Substitutions in a nanobody against corrinoid adenosyltransferase

Target, corrinoid adenosyltransferase from Verrucomicrobiota: MSIATKTGDDGTTALLFRKRVSKTHPRVMTYGRVDELSSALGLCRAFSQDEVTKAAILQIQQQLIHFMGELATDDEDQERYQEKYGKDAITMDMVDRFSDLVKEKEETVTFRGWTFAGETVADAFFDQARTTCRRAERGVVALKESGATIRPELIQYLNRLADLLWLWGREHA

Starting nanobody (the binder), numbered sequentially along the chain: DVQLQESGGGLVQAGGSLRLSCAASGSTFIFYALGWWRQAPGKEREFVARIKSGGRITLADSVKGRFTISIDSAENTLALQMNRLKPEDTAVYYCFAKNGKEYWGQGTQVTVSS

The two are predicted to dock like this:
Amino acid sequence: MSIATKTGDDGTTALLFRKRVSKTHPRVMTYGRVDELSSALGLCRAFSQDEVTKAAILQIQQQLIHFMGELATDDEDQERYQEKYGKDAITMDMVDRFSDLVKEKEETVTFRGWTFAGETVADAFFDQARTTCRRAERGVVALKESGATIRPELIQYLNRLADLLWLWGREHA
Amino acid sequence: DVQLQESGGGLVQAGGSLRLSCAASGSTFIFYALGWWRQAPGKEREFVARIKSGGRITLADSVKGRFTISIDSAENTLALQMNRLKPEDTAVYYCFAKNGKEYWGQGTQVTVSS
């Protein structure tokens, strides 16, 4: 069995529940940006020496699997998605936990004025993940503005995660 | 929804070693502080060790040089390596985690015989 299945050679792919769409479908493009974010987080995790942070990033990457699954579900299948996968969906509690972590780090991270990322390999990757996260957030907002069904938790999750990634970058500088 | 479960407790002779582990189960979650507390019979629960995001480790004075706290981020487990154990280390040891909310395990008994 080859990993090259060729089922997408005509420029189409499948959303969840077997709906075929263009590879440029707004939902496909948007979850692709979240996939890029997950890859950027993988570099952060690989180069961080902070075991607490590495554990947190792995949990975020697992949450992003379900984030992408929800994005990959067309409007007409959203109720079906929640019935099957709702126990693993992105929740407001997850966003609140990011907010709590941001507050904790703001109390302990010394702000020494404006600097560019890149003092260390790790801080550079965290800053790249931050910008990738903001790009993914803009993608989700654009998807919602086009009329797609998008829960507010998804946008808030990415918005708050970007703040956390900035602070993690400072800690790794 | 988040449950912490300790393991590795037991009976050991003074001077010996034990390794406690704590695993989290339930929903996926993010913590910024993890640690260990202990409670001896008739005493208040006391701090033992903590590791915070940023890598800062804090140990109680009574265990410095003998106990080591660590995380296996791939397995999402917290550990406490306890060396040169003394009878006064006898207690129920509780895993603790924090992310804006506080989470406690059910505890594991450590008994150090003289």

All structures and effects on binding were computed from models of the complex, and none was measured.

1. F29T+S53F, made in the starting nanobody, was predicted to bind much more weakly. In the parent, F29 in CDR1 hydrogen-bonded through its backbone to target Q59, while S53 in CDR2 lay against target V52 and hydrogen-bonded to target T53 and K105. The mutant could not be placed reliably on the target. Phenylalanine lacks serine's hydroxyl, which may have mattered, but the effects of the two substitutions could not be separated.

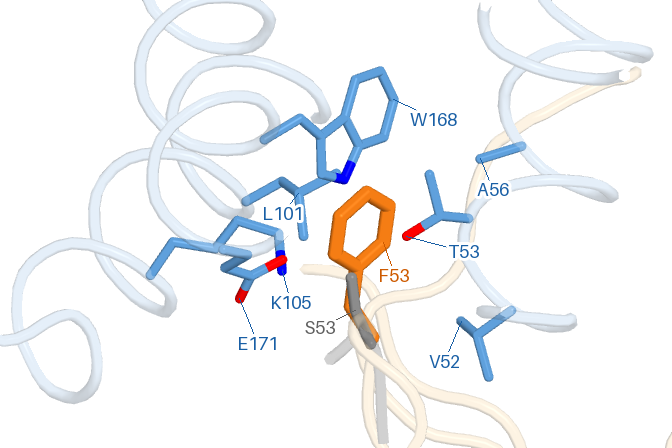
S53F overlaid on the parent's pose near target V52, T53 and K105, with the old side chain in gray, the new one in orange and target residues in blue. Dashes in these pictures mark polar contacts in a single prediction; the text counts only contacts that most of the models share.

2. With G100E, predicted affinity fell sharply. G100 in CDR3 had only grazed target D100, and the mutant had no dependable pose. A glutamate here could have been repelled by that aspartate, or the loop may have needed the backbone freedom of glycine.

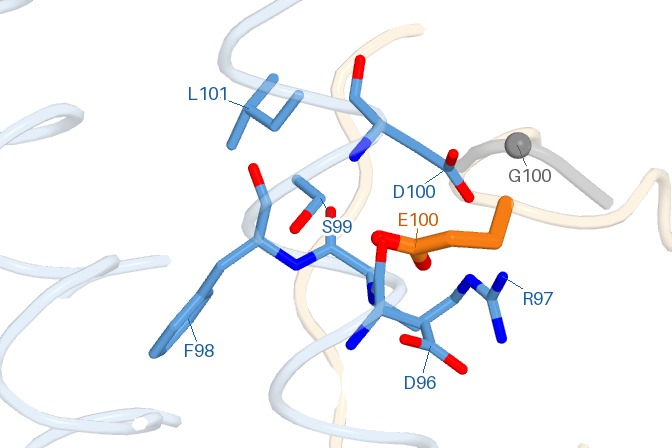
G100E superimposed on the parent's pose, beside target R97, D100 and L101.

3. Y32K greatly reduced predicted binding. The ring of Y32 in CDR1 had rested on L101 and E104 of a target helix. Lysine might in principle have paired with the glutamate, but no convincing complex emerged. A flexible, charged chain was probably a poor replacement for the tyrosine against the leucine.

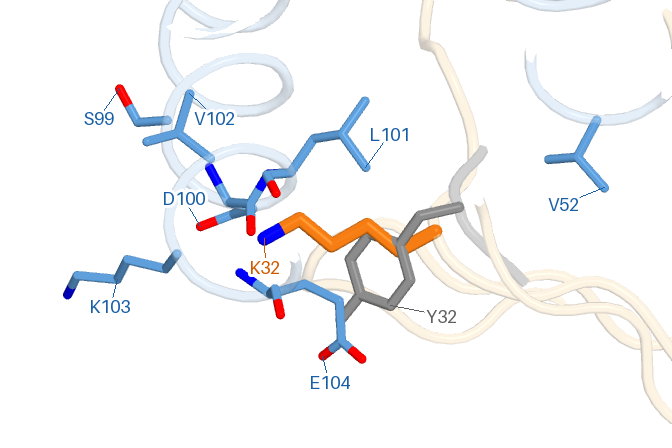
Y32K placed in the parent's pose, near target D100, L101 and E104.

4. I51T left predicted binding essentially unchanged. Both isoleucine and threonine at this CDR2 position contacted target V52, suggesting that a smaller β-branched side chain was sufficient. Elsewhere, a hydrogen bond from framework S73 to target E51 was lost. The substitution was not retained.

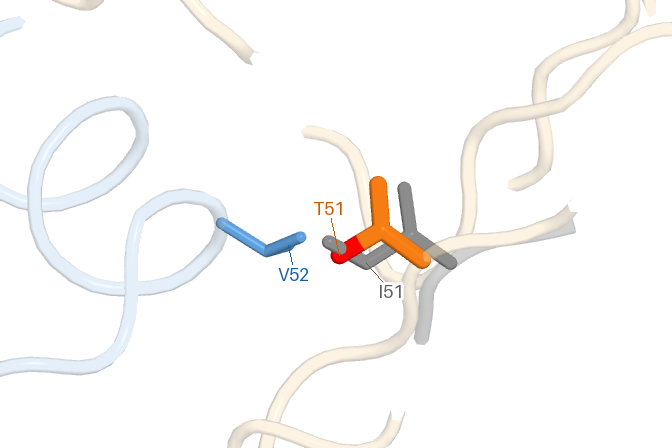
I51T next to target V52.

5. I30R+G100A came out far behind in the prediction. I30 in CDR1 had packed against target A56, Q59, I60 and L101, a largely nonpolar patch spanning two helices, whereas binder G100 had scarcely reached the target. The mutant's placement was uncertain. A charged arginine on that patch was a plausible cause, although the alanine could also have constrained CDR3.

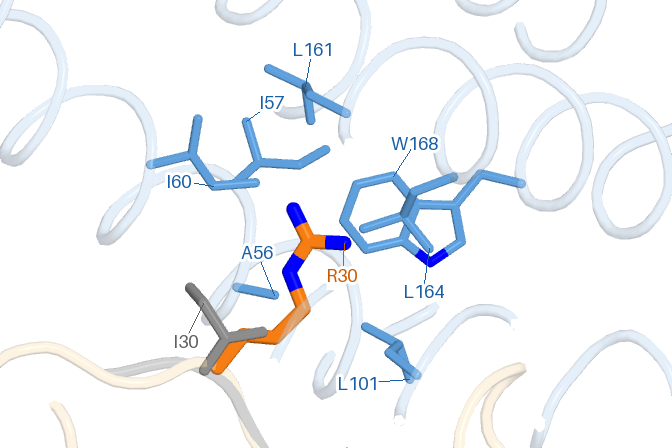
I30R overlaid on the parent's pose among target A56, I60, L101 and W168.

6. Computed binding went down steeply with S53R. The serine's hydrogen bonds to target T53 and K105 had no identifiable replacement, since the mutant gave no reliable pose. Arginine may have been disfavored because it would bring a positive charge close to target K105.

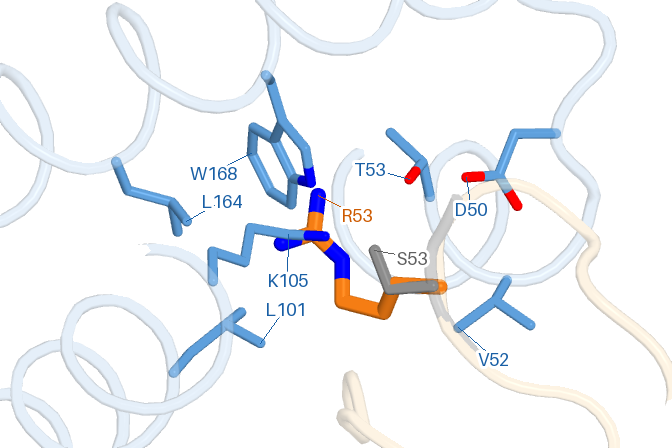
S53R shown in the parent's pose, with target V52, T53 and K105.

7. N99S+G100V was predicted to bind far more weakly. N99 in CDR3 had lain against target R97 and hydrogen-bonded to it through the backbone, next to the marginal contact between binder G100 and target D100. No well-supported complex was obtained. Serine would offer the arginine less surface and valine would stiffen the loop, so either could have contributed. Every replacement of G100 to this point had accompanied a large loss, although only glutamate had been tested alone.

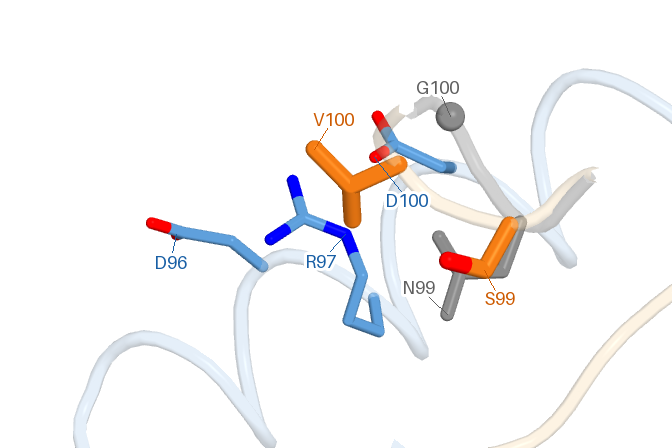
N99S+G100V superimposed on the parent's pose, facing target D96, R97 and D100.

8. For I30Q, predicted affinity fell by a wide margin. The isoleucine's packing against target A56, Q59, I60 and L101 gave way to an ill-defined pose. Because this substitution was made alone and added no charge, it suggested that even a neutral polar group was unsuited to the patch.

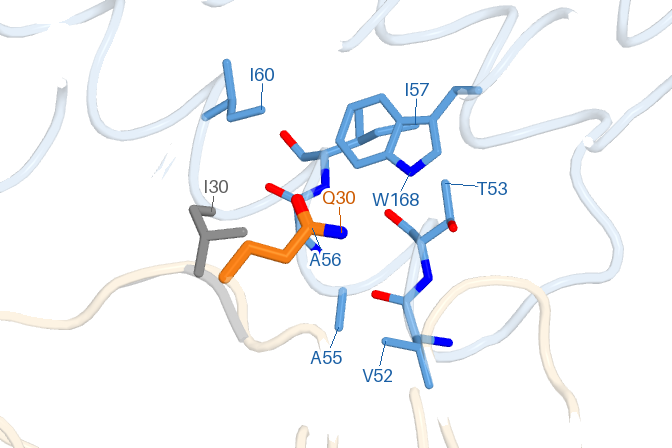
I30Q placed in the parent's pose, near target A56, I60 and W168.

9. T28S+N99W strongly reduced predicted binding. T28 in CDR1 had contacted target Q59 and hydrogen-bonded to target Q63, and binder N99 had engaged target R97. Serine kept a hydroxyl but lost a methyl group, while tryptophan added considerable bulk to CDR3. With no trustworthy pose for the mutant, the loss could not be assigned to either.

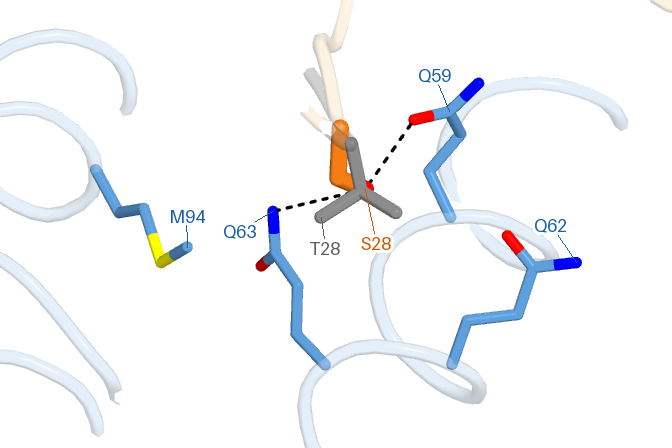
T28S beside target Q59, Q63 and M94.

10. Computed binding dropped markedly for I30E+S53W, and the model did not settle on a credible complex. Glutamate put a charge where binder I30 had met the nonpolar patch, and tryptophan removed the serine that had hydrogen-bonded to target T53 and K105. In light of I30Q, the glutamate alone might have been enough, so the result said little about tryptophan.

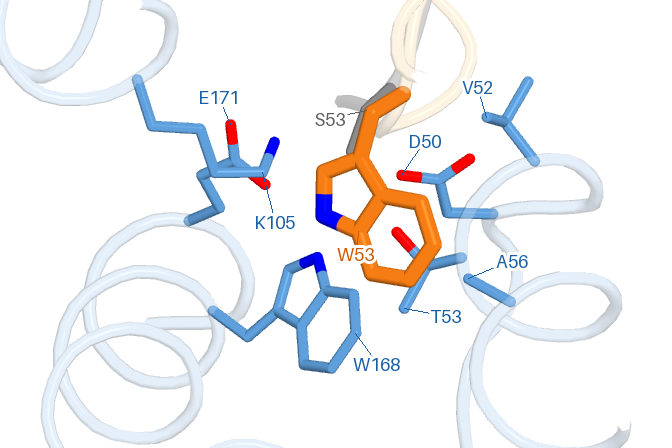
S53W overlaid on the parent's pose, near target T53, K105, W168 and E171.

11. I30T+Y32T finished well behind the parent in the prediction. Both CDR1 side chains had contacted target L101, with I30 also reaching target A56, Q59 and I60, and Y32 reaching target E104. The mutant could not be positioned with confidence. Two small, partly polar threonines probably covered too little of this surface, though their separate effects were unknown.

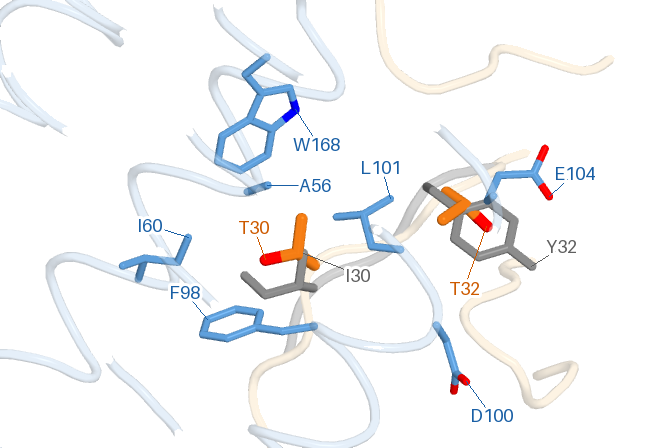
I30T+Y32T shown in the parent's pose, with target A56, I60, L101 and E104.

12. T28N improved predicted binding. The threonine had packed against target Q59 and hydrogen-bonded to target Q63, whereas the asparagine only brushed target Q63 and M94. An amide is chemically suited to a neighboring glutamine, but these sparser contacts did not explain the gain. This mutant became the parent.

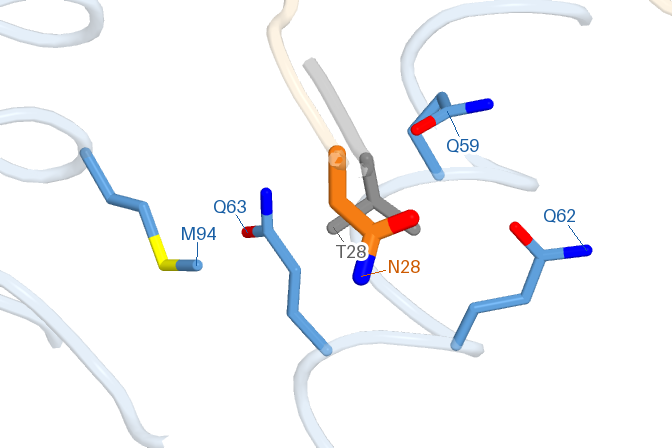
T28N near target Q59, Q63 and M94.

13. Y32F, added to the T28N parent, was predicted to bind much more weakly. Y32 had packed against target D100, L101 and E104, and removing just its hydroxyl left no reliable pose. Together with Y32K, this implied that both the ring and its polar tip mattered. The hydroxyl may have suited the flanking acidic residues, but no hydrogen bond from it was identified, so the size of the loss remained unexplained.

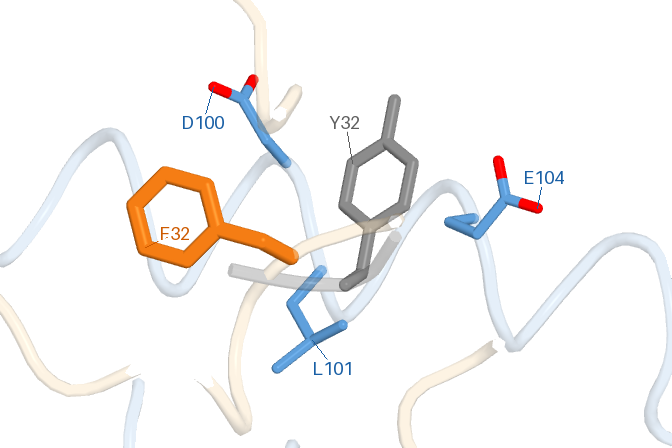
Y32F superimposed on the parent's pose, against target D100, L101 and E104.

14. With G54P, predicted affinity stayed about level. G54 in CDR2 had made a backbone hydrogen bond to D50 in a target loop. Proline, which has no backbone NH, lost that bond and packed against target E171, while binder S53 gained a hydrogen bond to target D50. These changes may have offset one another, and the parent was kept.

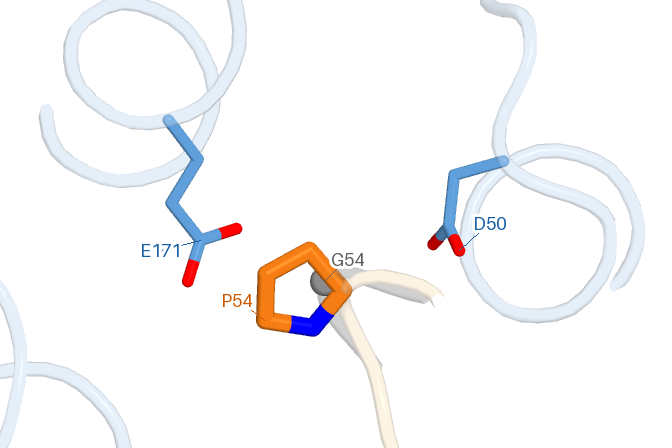
G54P with target D50 and E171.

15. Predicted affinity rose sharply with F29N. In this parent, F29 in CDR1 made only slight contact with target Q59, and the asparagine did likewise. The new interactions appeared elsewhere: binder N28 gained a hydrogen bond to target Q63, and binder S53 gained a backbone hydrogen bond to target K105. The benefit therefore seemed indirect, perhaps because replacing a bulky, little-used ring let the loops seat better. F29N was carried forward with T28N.

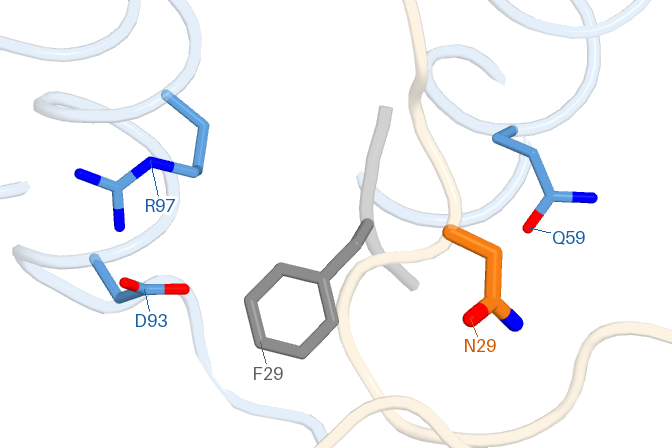
F29N near target Q59, D93 and R97.

16. S27N+S53Y came out ahead of the T28N+F29N parent in the prediction. S27 in CDR1 had been at the fringe of target Q63 and M94. N27 packed against that methionine, bonded to target Q63 through its own backbone, and hydrogen-bonded to the backbone of target K87. In CDR2, Y53 gave up the serine's contact with target V52 and its hydrogen bonds to target T53 and K105. It instead hydrogen-bonded to target E104 and T108 and packed against target E104, K105 and E171.

Position 53 could thus accommodate a large ring, at least in this background. Tyrosine's hydroxyl may have distinguished it from phenylalanine and tryptophan, but those had been tested with other substitutions and in a different parent. Neither S27N nor S53Y was tested alone, so the gain belonged to the pair, and both were retained.

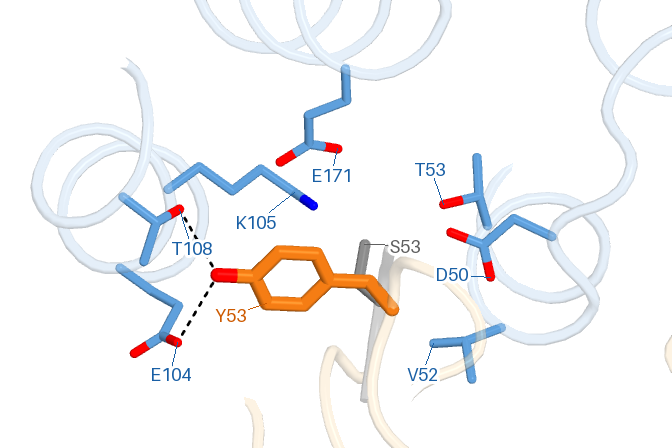
S53Y among target E104, K105, T108 and E171.

The best design was S27N+T28N+F29N+S53Y. It had a confidently modelled interface and was predicted to bind much more tightly than the starting nanobody.

Final sequence: DVQLQESGGGLVQAGGSLRLSCAASGNNNIFYALGWWRQAPGKEREFVARIKYGGRITLADSVKGRFTISIDSAENTLALQMNRLKPEDTAVYYCFAKNGKEYWGQGTQVTVSS

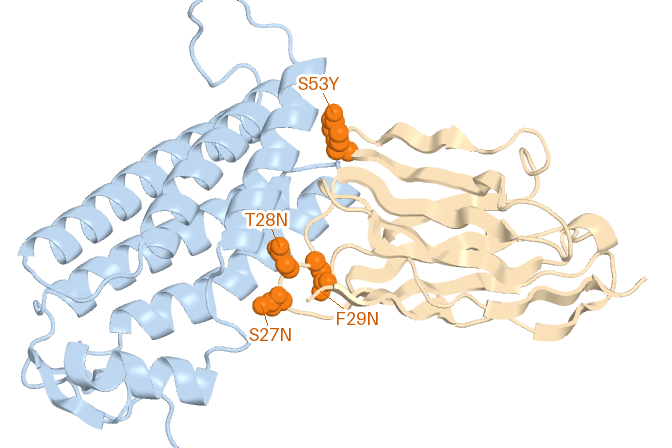
The final complex, with the target in pale blue, the binder in pale orange and side chains that differ from the start as orange spheres.

Overall, the predictions favored a binder that covered the target's helical surface with a nonpolar center and a polar rim. At the center, they favored isoleucine at binder position 30, against target A56, Q59 and I60, and tyrosine at position 32, against target L101 and E104. On one side, they favored asparagines at binder positions 27 to 29, along target Q59, Q63, K87, D93 and M94, with N28 hydrogen-bonding to both Q63 and D93 in the final model. On the other side, they favored a hydroxyl-bearing residue at position 53: serine, or tyrosine reaching target E104 and T108 when introduced with N27.

The final model also kept salt bridges from binder K52 to target E104 and from binder K101 to target D93, although K101 lay near the like charge of target R97. Binder L34 and I51 packed against target V52, framework S73 hydrogen-bonded to target E51, and binder N99 lay against target R97. Of these binder positions, only 51 was varied alone, and it tolerated threonine, just as position 54 tolerated proline.

The predictions argued against polar or charged residues at binder position 30, lysine or even phenylalanine at 32, arginine at 53 and glutamate at 100. They also favored leaving N99 and G100 of CDR3 in place, though most of that evidence came from double mutants.